Side-chain replacements in a minibinder against an SRPBCC family protein

The target was an SRPBCC family protein from leotiomyceta: MAVVKVYQYTGTVHAPIGEVWALLSAFGSPKLWIPDCILTTVEGFGIGSTRTIAFGANPNIMIRETLHSFDVPKYSVRLHVDRDDLPGVDSYATFFLKQISRHETEMTWIGESSIPDEEGRANLRVWLERTYSGFERRLNRLLAH

The starting binder was a helical minibinder of 74 residues: MDISKLTDKQKIKLIRALFKYFEKNDDPKSIGIALSIIDHIFIKKLDIPNEEARKKAEKILDLFYDNADEILSQ

The predicted pose of the binder on its target:
Amino acid sequence: MAVVKVYQYTGTVHAPIGEVWALLSAFGSPKLWIPDCILTTVEGFGIGSTRTIAFGANPNIMIRETLHSFDVPKYSVRLHVDRDDLPGVDSYATFFLKQISRHETEMTWIGESSIPDEEGRANLRVWLERTYSGFERRLNRLLAH
Amino acid sequence: MDISKLTDKQKIKLIRALFKYFEKNDDPKSIGIALSIIDHIFIKKLDIPNEEARKKAEKILDLFYDNADEILSQ
């Protein structure tokens, strides 16, 4: 099954890129900036390490993310995503940052999946839009000047 | 230094300095050491299975804590 782009979110965090990068690259930090996250755990070391993110809202899901790549020059992280509500589906989340100005950072999140049918992809797209826009709101609350 | 007394802003400054320290490094083990130090700062966990890598991470942490006032004043 091919992994295809399902959704792309681009938003702005009103903070220097170094601050945004420091928080988003912190593998154990998701509870701080992911809305509806009630628990984060981390296992392993370096590339291939995993984090588990528990969501406590509707739907209530567990997501296991495996660190696939980590690119400091590009301000980018790619994660393999294994959702308990999508067994057997390969999904990826990738973010990258661009500096717009000293206090303005552009943040892009790309969700990809091997879900074979359009209805399943549409349902994931709705979830990703809510979730990724929530990152922007939470990051602005945490970091904005 | 007591990490529990640092603000989120101060933790971000330390992490920024950490990435500067590893800036030239493409090695997966160095990335893993950096991520584990960051996890320690945010969730107070240092889980590095390889003993040599763990000792390196602890030494880097000591360096950052010994120089914390200078790092945080920037």
């Amino acid at each position: 099954m091919a992994v295809v782009k399902v959704y792309q979110y681009t938003g702005t965090v009103h903070a220097p890129i170094g601050e945004v990068w420091a928080l988003l690259s912190a593998f154990g930090s998701p509870k701080l900036w992911i809305p509806d996250c009630i628990l984060t755990t981390v296992e392993g070391f370096g590339i291939g390490s995993t984090r588990t993110i528990a969501f406590g809202a509707n739907p209530n899901i567990m997501i296991r993310e495996t660190l696939h790549s980590f690119d400091v020059p590009k301000y980018s992280v790619r994660l393999h995503v294994d959702r308990d509500d999508l067994p057997g589906v390969d999904s990826y989340a990738t973010f990258f940052l661009k500096q717009i100005s000293r206090h303005e950072t552009e943040m892009t999140w790309i969700g990809e999946s091997s879900i074979p049918d359009e209805e399943g992809r549409a349902n994931l797209r709705v979830w990703l839009e809510r979730t990724y826009s929530g990152f922007e709101r939470r990051l602005n609350r945490l970091l904005a000047h | 230094m007591d990490i529990s007394k640092l603000t989120d802003k101060q933790k971000i400054k330390l992490i920024r300095a950490l990435f500067k320290y590893f800036e030239k490094n493409d090695d997966p083990k160095s990335i893993g050491i950096a991520l584990s130090i960051i996890d320690h700062i945010f969730i107070k966990k240092l889980d590095i299975p390889n003993e040599e890598a763990r000792k390196k991470a602890e030494k880097i942490l000591d360096l950052f804590y010994d120089n914390a006032d200078e790092i945080l004043s920037q």

Let us begin with the site. On the target, helical residues from G18 to S25 led into a loop of A26, F27, G28 and S29, with L32, L142 and L143 nearby on other helices. The site continued across the strand residues V42 and F70, a loop carrying F45, G46 and I47, and the helical V72. Each trial changed the best design so far, which we will call the incumbent. The structures were all computed, so every effect on binding is a prediction rather than a measurement.

Trial 1. The K29E variant was predicted to bind about as well as the starting design. This replacement reversed a charge on the binder's second helix, but neither version could be placed reliably on the target, so there were no contacts to compare. The starting design remained the incumbent.

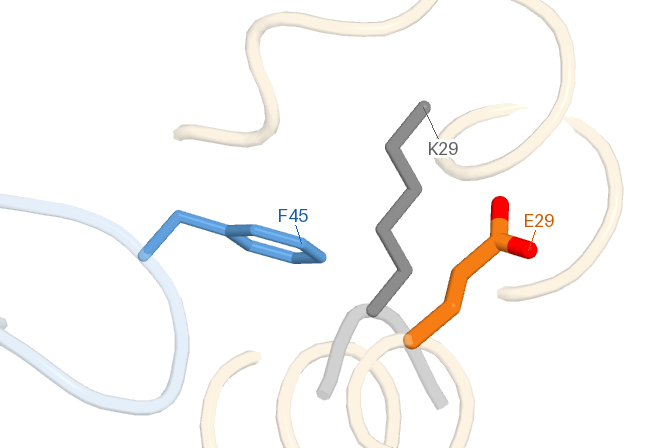
K29E near target F45, with the old side chain in gray, the new one in orange and the target's residues in blue. These views use one predicted model apiece and draw its polar contacts as dashes; a bond that most other predictions lack is treated as absent in the text.

Trial 2. Introducing I38A into the binder raised its predicted affinity for the target. With isoleucine at this second-helix position, the binder had no well-defined binding mode; with alanine it found one, and the methyl group rested against target A26. Presumably the branched side chain had been too bulky to let the helix approach that loop. I38A was carried forward.

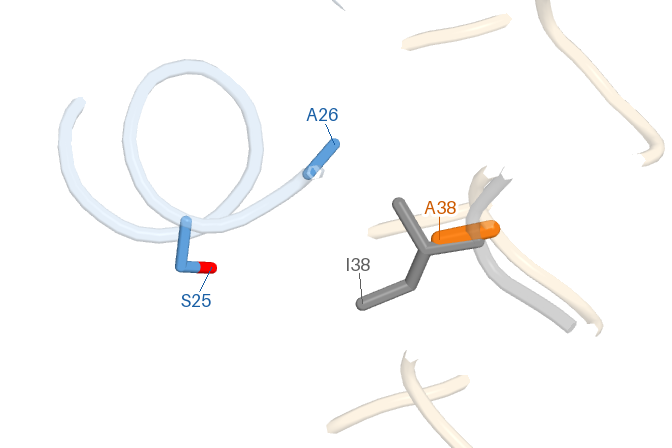
I38A beside target S25 and A26.

Trial 3. In the G32E variant, the modeled bond with the target was weaker than in the incumbent. The glycine, on the binder's second helix, had only grazed target F45 and G46. Glutamate pressed against both, reached target F70 and hydrogen-bonded to the backbone of target I47, while binder I31, L35 and S36 also gained contacts. The cost of crowding a charged group into this space may have outweighed those additions.

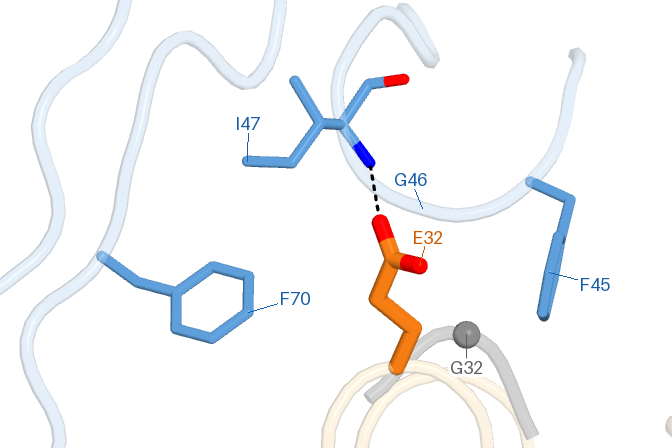
G32E with target F45, G46, I47 and F70.

Trial 4. The D8G variant was predicted to be a weaker binder than the incumbent. Aspartate on the binder's first helix had leaned on target L32, whereas glycine kept no lasting contact, although binder I12 now met target E19. Losing the side chain probably cost some packing, and glycine's flexibility may also have loosened the helix.

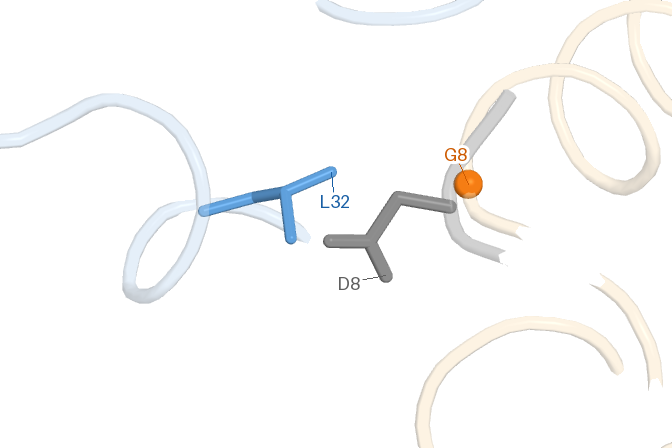
D8G next to target L32.

Trial 5. Introducing D39Q lowered the binder's computed affinity. From the second helix, the aspartate had touched target F27 and formed a hydrogen bond to the backbone of target G28. With glutamine, the binder's placement became uncertain. A short carboxylate is a good partner for a backbone NH, and the longer, neutral amide may have been unable to reproduce that arrangement.

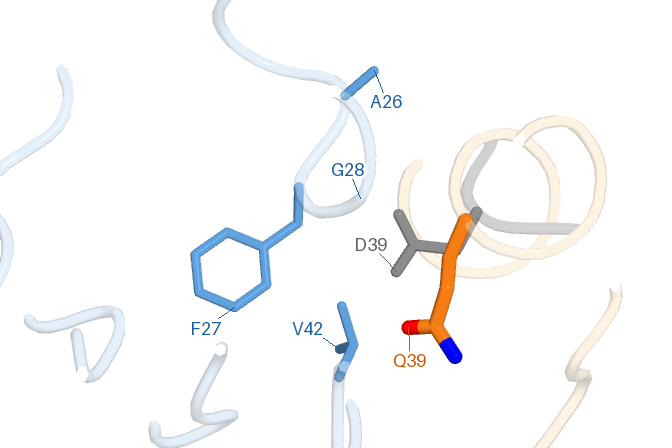
D39Q with target A26, F27, G28 and V42.

Trial 6. In the F19A variant, predicted binding was about as strong as in the incumbent. The phenylalanine on the first helix had lain against target A22; with alanine the binder shifted, and this position met target G18 and E19. Binder I12 moved from target L23 to L32, binder I15 picked up target L23, and binder R16 hydrogen-bonded to the backbone of target L143, while binder L35 left target F70. Gains and losses apparently balanced, and the replacement was not kept.

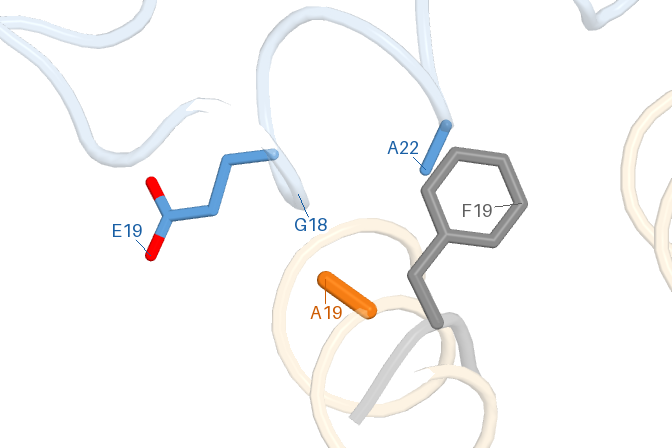
F19A with target G18, E19 and A22, the old binder superimposed on the new pose.

Trial 7. The I33M variant was a weaker binder than the incumbent in the prediction. The second-helix isoleucine had only brushed target F45, yet the longer, more flexible methionine left the complex without a dependable arrangement. So light a contact did not readily explain the loss.

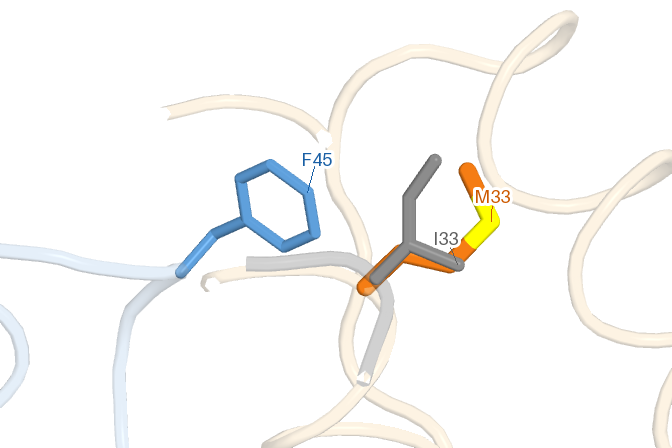
I33M near target F45.

Trial 8. Introducing L35H reduced the expected affinity for the target. Leucine on the binder's second helix had sat against the ring of target F70, and with histidine no convincing binding mode emerged. A flat, polar imidazole was probably a poor substitute for an aliphatic group on this hydrophobic surface.

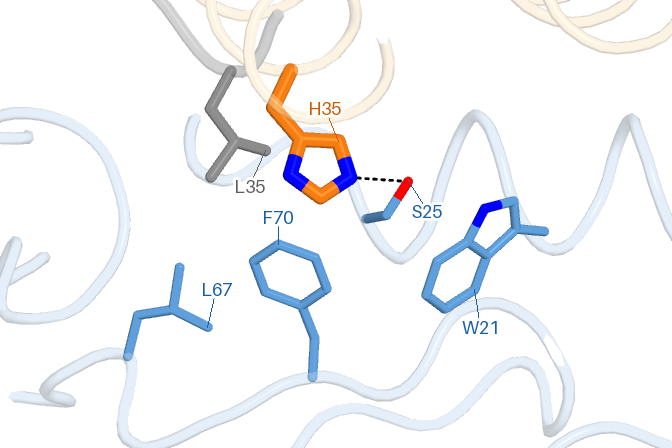
L35H among target W21, S25, L67 and F70.

Trial 9. In the A53L variant, the predicted bond with the target was far stronger than in the incumbent. Alanine on the binder's third helix had scarcely reached target F45, whereas leucine packed against it. Binder P49 gave up its own contact with that residue, and binder D26 gained one with target V72. The longer hydrophobic side chain likely filled a gap beside the aromatic ring. A53L joined I38A in the incumbent.

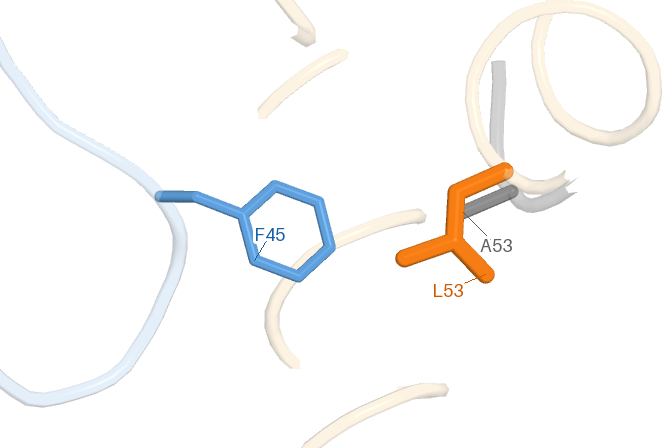
A53L beside target F45.

Trial 10. The L35F variant was predicted to be a much weaker binder than the new incumbent. Binder L35 had still rested on target F70, but with phenylalanine the binder could not be positioned with confidence. Hydrophobicity alone was evidently insufficient here, and the rigid ring may have been the wrong shape for the space.

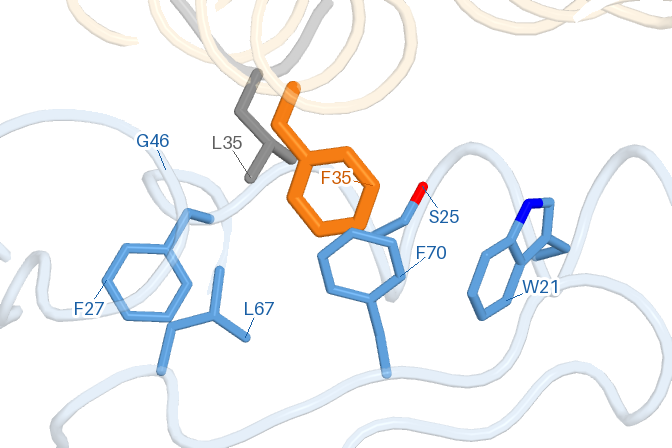
L35F with target W21, S25, F27, G46, L67 and F70.

Trial 11. Introducing I12E sharply lowered the modeled affinity. The isoleucine on the binder's first helix had nestled against target L23 and L143, and the glutamate variant had no settled position on the target. Leucines offer a carboxylate nothing in exchange for the water it must shed, which plausibly accounted for the loss.

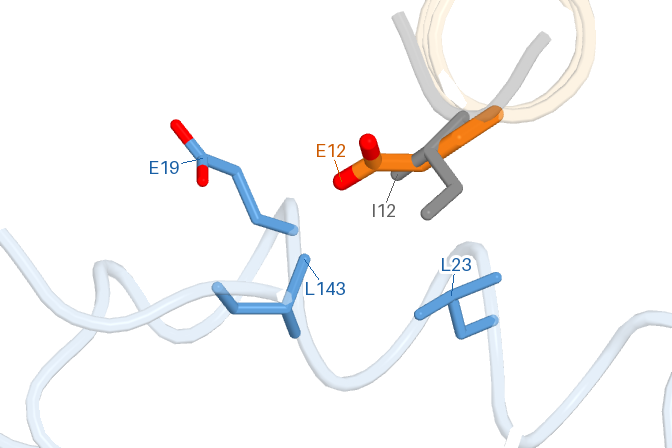
I12E with target E19, L23 and L143.

Trial 12. In the L35E variant, computed binding was far weaker than in the incumbent. Where binder L35 had met target F70, glutamate left no trustworthy interface to inspect. Taken with histidine and phenylalanine, this suggested that the position needed both the nonpolar character and the shape of leucine.

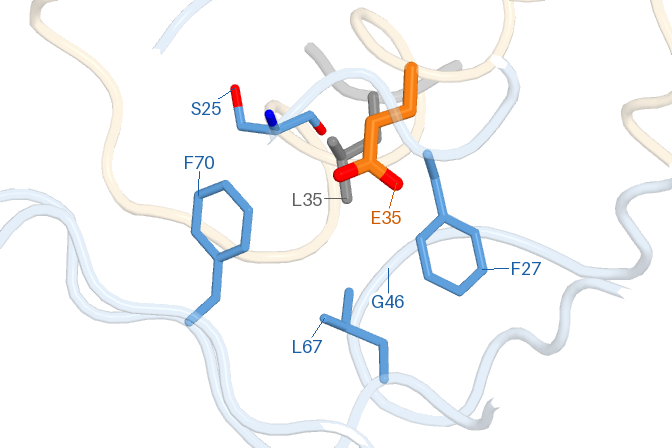
L35E with target S25, F27, G46, L67 and F70.

Trial 13. The R16N variant was little different from the incumbent in predicted binding. Arginine on the first helix had contacted target G18 and E19, forming a salt bridge with the latter; asparagine retained only the contact with target G18. The salt bridge seemed to contribute little, as often happens when water competes for the charges. The incumbent kept its arginine.

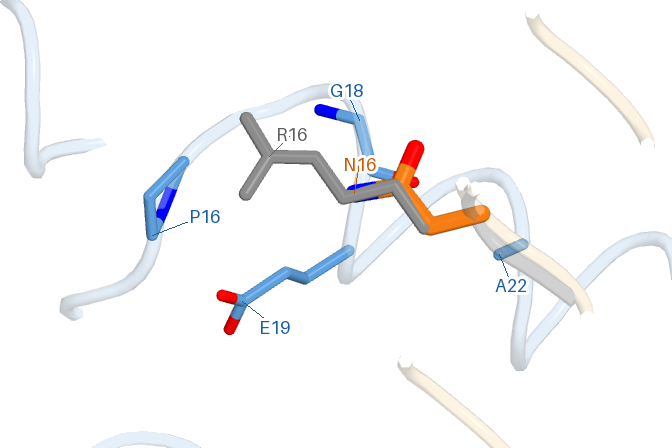
R16N near target P16, G18, E19 and A22.

Trial 14. Introducing I31W greatly lowered the predicted affinity. The second-helix isoleucine had lain on target F70, and tryptophan covered both F70 and V72 of the target. Binder S36 and D39 gained contacts with target F45 and F27, respectively, while binder D26 lost target V72. The large indole may have strained the fit, but the contacts alone did not explain so steep a fall.

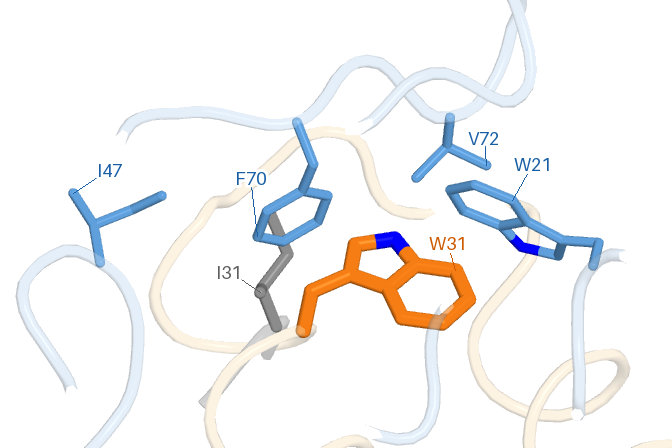
I31W with target W21, I47, F70 and V72.

Trial 15. In the K29E variant, now made on a binder carrying I38A+A53L, the modeled bond was about as strong as in the incumbent. This time there was an interface to examine, and lysine and glutamate alike merely skimmed target F45. The position appeared too peripheral for its charge to matter, and lysine stayed.

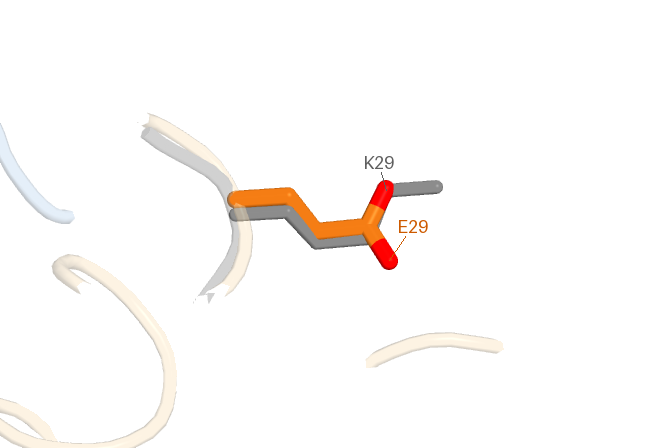
K29E, with no target residue close enough to be drawn.

Trial 16. The G32V variant was expected to be a far weaker binder than the incumbent. Glycine had made glancing contact with target F45 and G46, and valine left the binding mode unresolved. Since a charged and a nonpolar side chain had both done harm here, lack of room against the target's loop was the simplest inference.

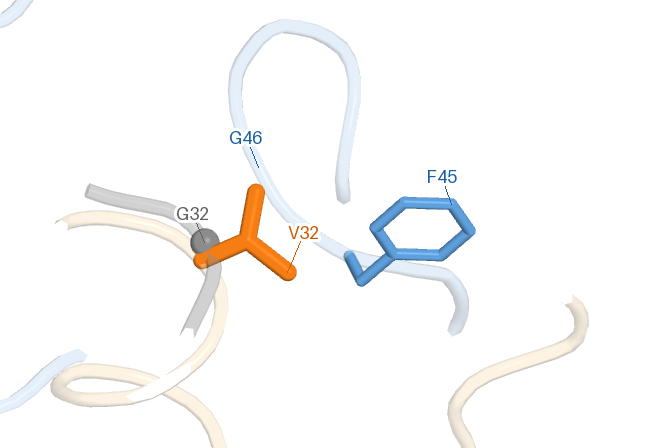
G32V beside target F45 and G46.

Trial 17. Introducing D39L cut the computed affinity steeply. The binder's aspartate had held its hydrogen bond to the backbone of target G28, which a leucine side chain cannot form, and the variant found no reliable placement. Alongside the glutamine result, this pointed to a need for a short, well-aimed acceptor, perhaps a charged one.

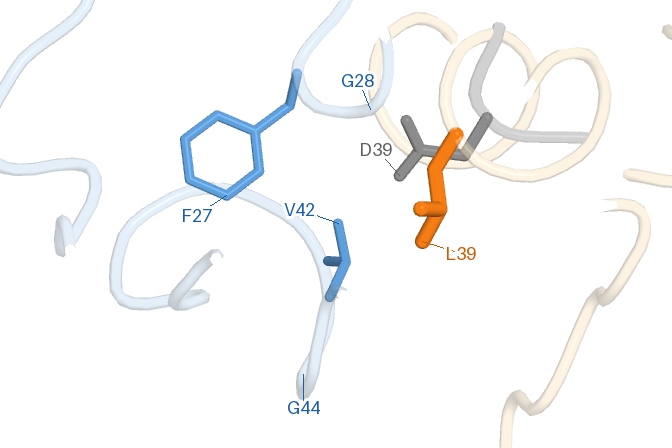
D39L with target F27, G28, V42 and G44.

Trial 18. In the I15A variant, predicted binding was far stronger than in the incumbent. Isoleucine on the first helix had pressed on target A22 and A26, while alanine only just reached A22. Elsewhere, binder I12 gained target L142 and binder I43 gained target G28. As at binder position 38, removing bulk opposite target A26 probably let the neighboring side chains settle closer. I15A was carried forward.

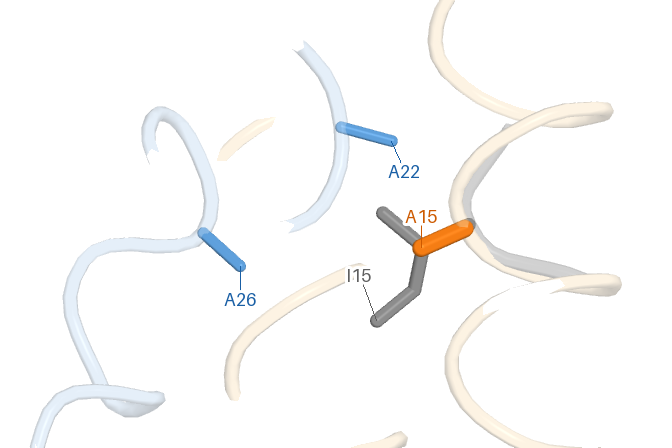
I15A facing target A22 and A26.

Trial 19. The F42N variant was a much weaker binder than the incumbent by prediction. From the second helix, the phenylalanine had spanned target L23, A26, S29 and L32; with asparagine, the binder's position was no longer well defined. A small polar amide presumably could not cover this largely nonpolar patch, and the replacement was dropped.

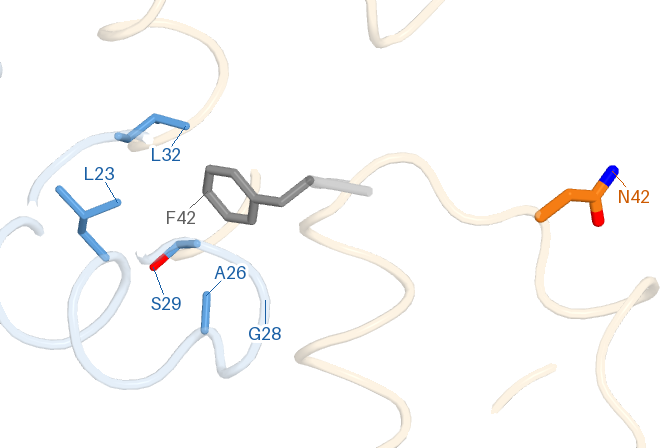
F42N with target L23, A26, G28, S29 and L32, the variant superimposed on the earlier design's pose.

The best design overall therefore carried I15A+I38A+A53L. It was predicted to bind far better than the starting design, and its interface was modeled with confidence.

Its sequence was: MDISKLTDKQKIKLARALFKYFEKNDDPKSIGIALSIADHIFIKKLDIPNEELRKKAEKILDLFYDNADEILSQ

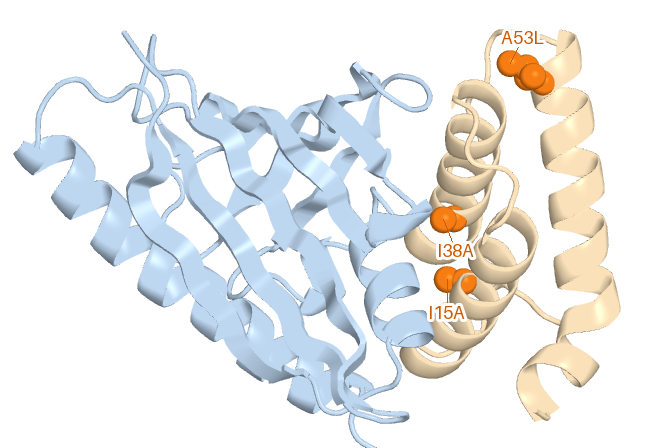
The whole final complex, with the target in pale blue, the binder in pale orange and the side chains that differ from the start as orange spheres.

So what did this target want from a binder? The predictions favored well-fitted hydrophobic side chains across all three helices: binder I12 against target L23, L142 and L143; the aromatic binder F42 over target L23, A26 and L32; the aliphatic binder I31 and L35 on target F70; and binder L53 on target F45. They also favored aspartate at binder position 39, hydrogen-bonded to the backbone of target G28, and preferred binder D8 and I33 to the alternative tried at each.

Just as clearly, they favored small residues where the chains seemed to run close: alanine at binder positions 15 and 38, opposite target A22 and A26, and glycine at binder position 32, beside target F45 and G46. Binder positions 16, 19 and 29 tolerated the replacements tried, though the change at 19 shifted the pose.

The things to avoid in the binder, on these predictions, were polar or charged groups at 12, 35 and 42, aromatic rings at 31 and 35, loss of the aspartate at 39, and bulk at 15, 32 or 38. Extra contacts alone were no guarantee: modeled binding improved when a side chain's size appeared to match the space the target left for it.